# Fitting an antibody to a greasy surface with charged edges

How do you cover a spread of leucines, valines and prolines while also satisfying the acidic groups beside them? That is the problem posed by this site on a nucleotidyltransferase domain-containing protein from Thermoproteota.

The target: MEKVIRERLEELRRALEEARRFAVCASGVFGEVTAVLYGSYARRDFNEWSDIDVLVLVREGALPKNPLERLSTVVKCLLQTPLVEPVILTVEEFRALVRKRNPIAEDVARHGIVLVDDLGVGRALKSYT

The starting antibody Fv: VH: QVQLVQSGAEVKKPGASVKVSCKASGYSITLFYMNWVRQAPGQGLEWMGNIDPSGGSTNYNEKFKNRVTMTRDTSTSTVYMELSSLRSEDTAVYYCARLSFAYFAYWGQGTLVTVSS VL: DIVMTQSPDSLAVSLGERATINCKSSQSILWSEYNINLLTWYQQKPGQPPKLLIYWASYRRSGVPDRFSGSGSGTDFTLTISSLQAEDVAVYYCQNGKNNRYTFGGGTKVEIK

Antibody residues carry H: or L: for the heavy or light chain, numbered sequentially along each; target residues have no prefix. All structures and binding changes here are computed, and none is confirmed by measurement. Each round edits the working design, the best so far.

## The heavy-chain loops

Q: With H:L31F in CDR-H1, is the complex more or less stable?

A: More stable, by prediction. Leucine rests on the strand residues V87 and L89. Phenylalanine keeps both and reaches L97, while neighboring H:F32 gains contact with E85. The larger ring plausibly buries more greasy surface, and it joins the working design.

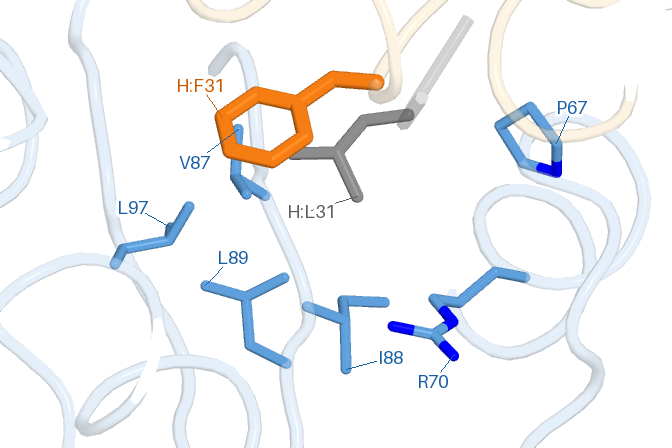
H:L31F near V87, L89 and L97, with the old side chain gray, the new one orange and target residues blue. Only one of the repeated predictions is pictured each time, with dashes for its possible hydrogen bonds; some don't hold up in repeat predictions, and the text doesn't count them.

Q: What does H:Y106L, in CDR-H3, do to affinity?

A: It lowers predicted affinity. Tyrosine hydrogen-bonds to D51, whereas leucine has no polar group and finds no lasting contact. A new hydrogen bond from H:S100 to E85 apparently cannot compensate, so tyrosine stays.

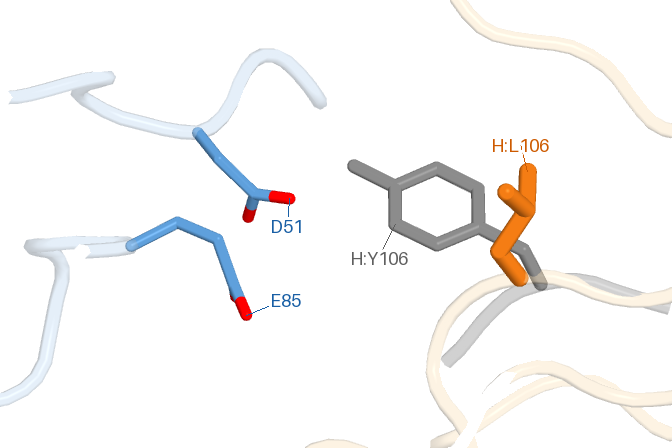
H:Y106L beside D51 and E85.

Q: Is H:S28P, in CDR-H1, worth keeping?

A: Not especially; modelled binding barely changes. Serine grazes N102 and I104, while proline settles against V87, L97 and I104. Nearby contacts reshuffle, with H:F31 trading V87 for R70 and E93, so gains and losses may cancel. Serine remains.

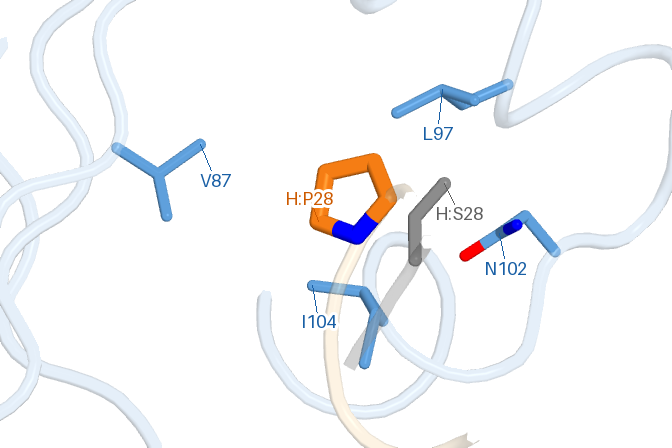
H:S28P among V87, L97, N102 and I104.

Q: Does H:T30F make the complex more or less stable?

A: Less stable in the model, so it is dropped. Threonine and phenylalanine both merely brush P67 from this CDR-H1 position. The ring finds no real partner, though the contacts do not explain the decline.

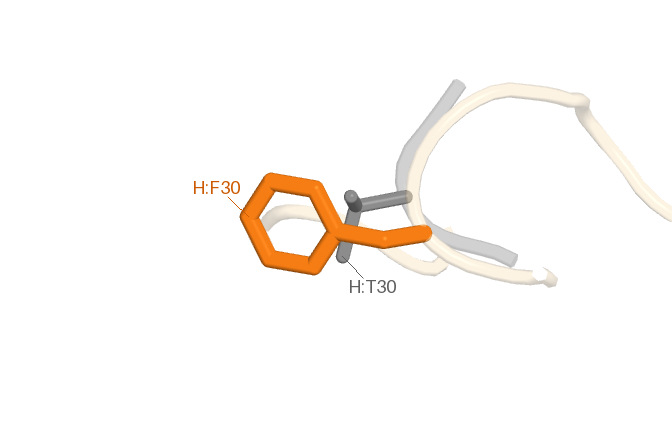
H:T30F, with no target residue close enough to draw.

Q: How does H:F101L, in CDR-H3, affect affinity?

A: It raises predicted affinity and is carried forward. Phenylalanine lies against L68, S72 and V75 on a target helix, while leucine meets L71 and V75. A smaller, branched side chain may nest better among these aliphatic residues.

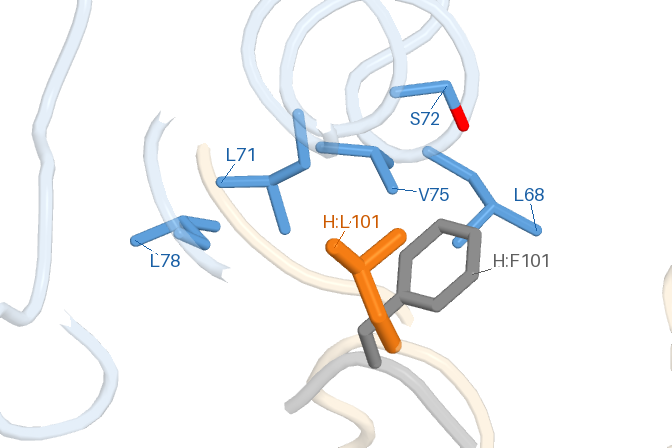
H:F101L against L68, L71, S72 and V75.

## Around N66, P67 and L68

Q: Is the neighboring edit H:A102L worth adopting?

A: Not especially; computed binding is about the same. Alanine has no consistent contact, whereas leucine reaches L68. H:L99 already covers that residue, perhaps leaving little to gain. The working design is unchanged.

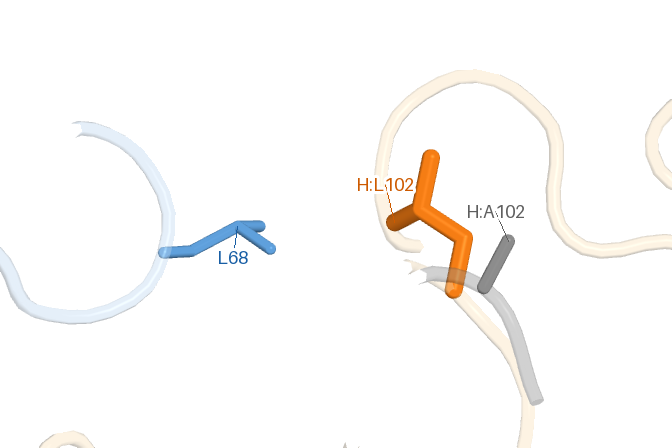
H:A102L beside L68.

Q: If H:Y33A goes into CDR-H1, does stability rise or fall?

A: Predicted stability falls sharply. Tyrosine hydrogen-bonds to N66 and lies across N66, P67 and L68, while alanine scarcely reaches L68. H:D52 also loses P67, and H:L99 loses L68, suggesting that the ring supports the surrounding packing. Tyrosine stays.

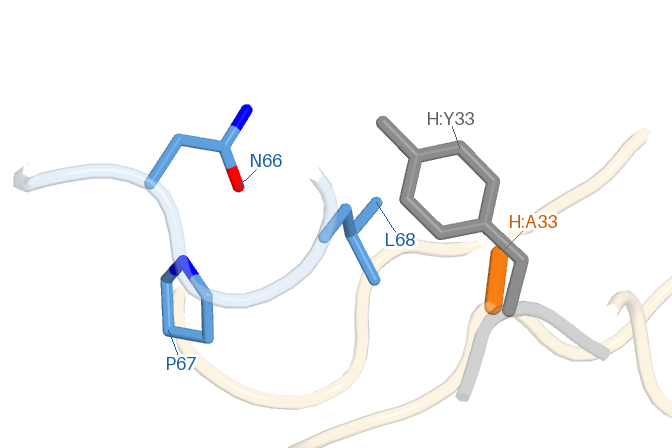
H:Y33A facing N66, P67 and L68.

Q: What happens to affinity with H:D52H, in CDR-H2?

A: It drops steeply in the model. In the working design, aspartate hydrogen-bonds to N66 and touches P67. Histidine only skims P67, and H:Y33 loses its packing against N66 and P67. The bulkier side chain may disrupt this whole corner, and it is discarded.

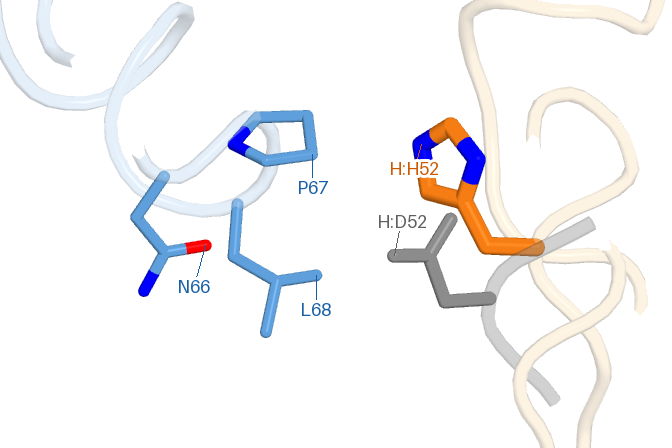
H:D52H near N66, P67 and L68.

## The V87 patch and the acidic edge

Q: Is H:S28F + H:A102L + H:A105K worth keeping?

A: Yes, predicted binding improves, and all three enter the working design. Where serine grazed I104, H:F28 fits among Y38, V87, L97, I104 and A105. In CDR-H3, neither alanine had a stable contact; now H:L102 touches L68, and H:K105 forms salt bridges with D51 and E85. Both the added burial and the charge pairing suit the site, but this round cannot separate their effects.

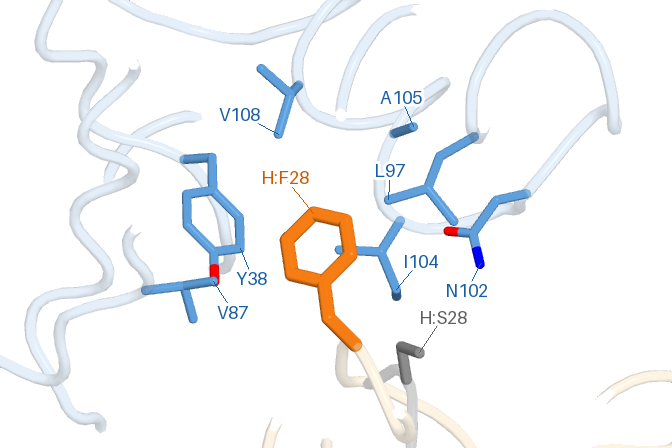
H:S28F among Y38, V87, L97, I104 and A105.

Q: Is the complex more or less stable with H:F28L?

A: About equally stable, as computed. Leucine gives up Y38, V87 and A105, keeps L97 and I104, and adds L89. The ring's broader coverage seems dispensable, but with nothing gained, phenylalanine stays.

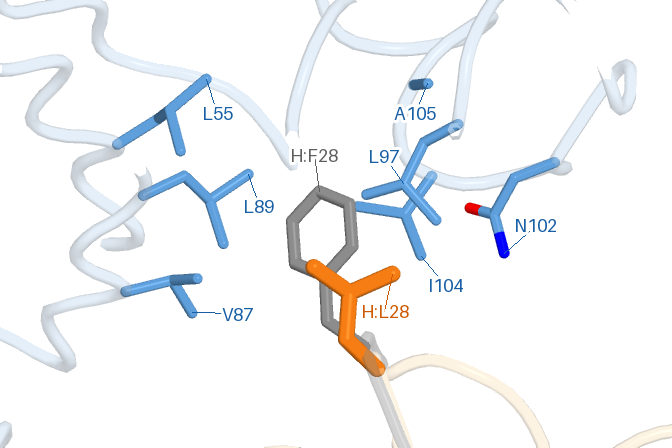
H:F28L near V87, L89, L97 and I104.

Q: What does H:G26V + H:F31Y + H:L99I do to affinity?

A: It lowers expected affinity, and none is kept. In CDR-H1, H:V26 presses on I104, which glycine hardly reached, and H:Y31 retains L89 but loses E93. In CDR-H3, H:I99 nearly lets go of L68. H:F28 also loses Y38 and A105. Packing looks looser overall, though no single edit can be blamed.

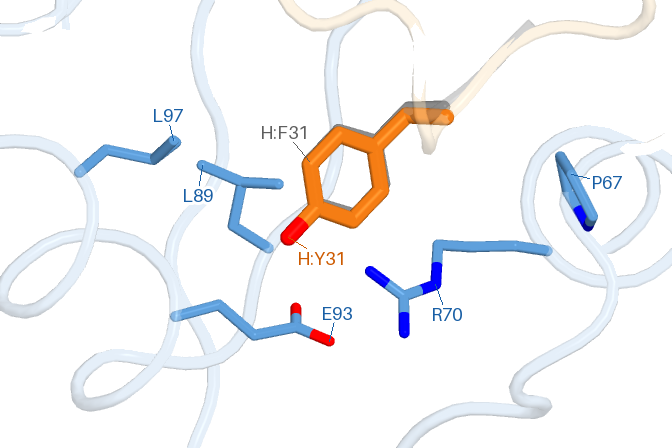
H:F31Y near R70, L89, E93 and L97.

## CDR-H1 and CDR-L2

Q: Would H:Y33H be worth adopting?

A: Not especially; predicted binding hardly moves, and tyrosine remains. Histidine rests on P67, giving up tyrosine's contacts with N66 and L68, hydrogen bond included. Since alanine fares so much worse, a ring here may matter more than that bond, although light-chain contacts also shift around W49 and S50.

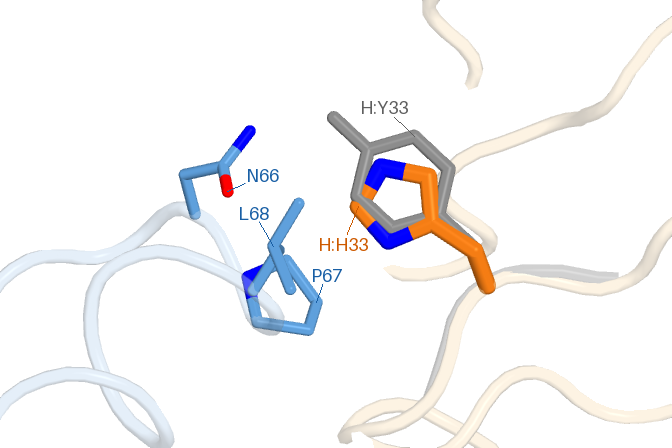
H:Y33H facing N66, P67 and L68.

Q: Does H:F28D leave the complex more or less stable?

A: About equally stable in the model, so it is not adopted. Aspartate swaps the ring's hydrophobic contacts for a hydrogen bond to N102. Meanwhile H:F31 picks up V87 and L97, possibly covering for the missing ring.

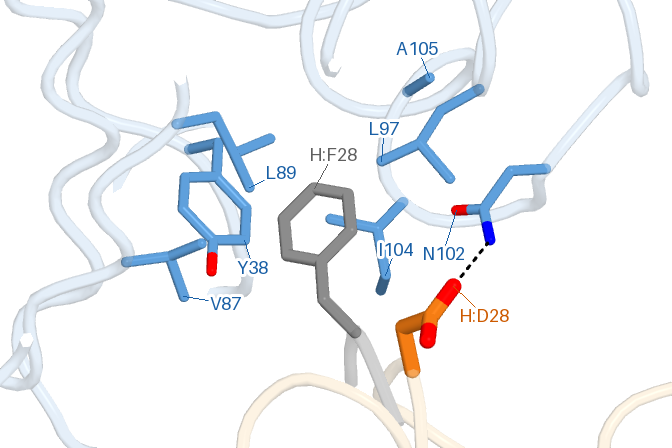
H:F28D among V87, L97, N102 and I104.

Q: How does L:Y59T, in CDR-L2, change affinity?

A: It leaves predicted affinity about the same. Tyrosine leans on the loop residue P82, which threonine only brushes, and L:K51 replaces L:S62 against W49. This ring's contact seems to contribute little. The working design keeps tyrosine.

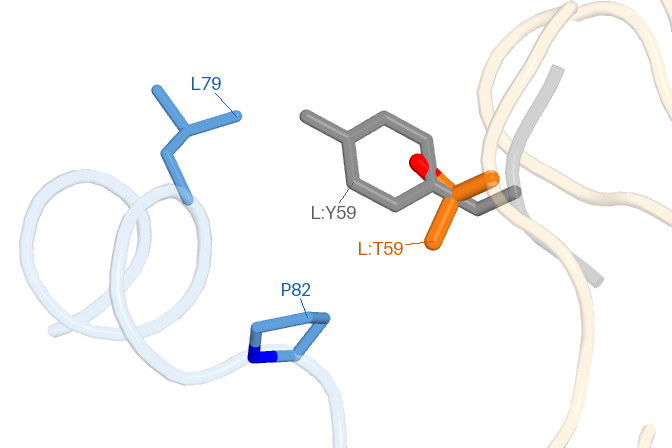
L:Y59T near L79 and P82.

## What this target wants

The best design comes from round 9 and carries H:S28F + H:L31F + H:F101L + H:A102L + H:A105K. It is predicted to bind far better than the start, with a confidently modelled interface.

Its sequence: VH: QVQLVQSGAEVKKPGASVKVSCKASGYFITFFYMNWVRQAPGQGLEWMGNIDPSGGSTNYNEKFKNRVTMTRDTSTSTVYMELSSLRSEDTAVYYCARLSLLYFKYWGQGTLVTVSS VL: DIVMTQSPDSLAVSLGERATINCKSSQSILWSEYNINLLTWYQQKPGQPPKLLIYWASYRRSGVPDRFSGSGSGTDFTLTISSLQAEDVAVYYCQNGKNNRYTFGGGTKVEIK

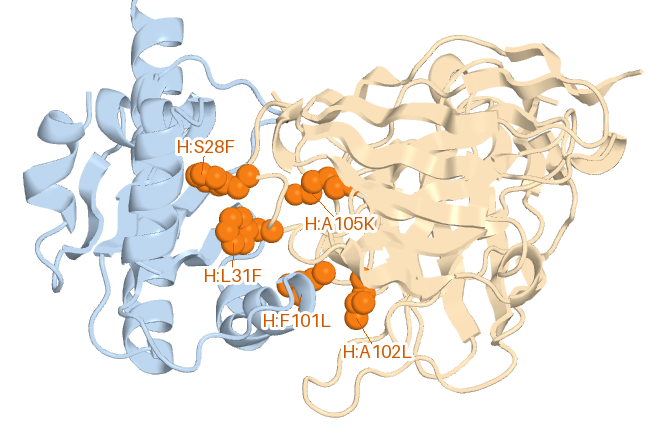
The final complex, with the target pale blue, the antibody pale orange and changed side chains as orange spheres.

The predictions favor hydrophobic side chains matched to the local shape: phenylalanine at H:31 beside L89, and leucine at H:101 against L71 and V75. Near N66 and P67, they favor a ring at H:33, either tyrosine or histidine, together with aspartate at H:52.

At the acidic pair D51 and E85, they favor hydrogen-bond donors and positive charge, supplied by H:Y106, H:R98 and H:K105. Because H:A102L alone is neutral and H:28 tolerates very different residues, the lysine is a plausible source of round 9's gain, though it is never tested alone.

The light chain covers V75 through L79 with L:W31, L:Y34, L:I36 and L:W56, whose importance is untested, while L:59 tolerates a smaller residue.

Above all, the predictions argue against alanine at H:33 and histidine at H:52. They also disfavor leucine at H:106, phenylalanine at H:30 and the combination H:G26V + H:F31Y + H:L99I.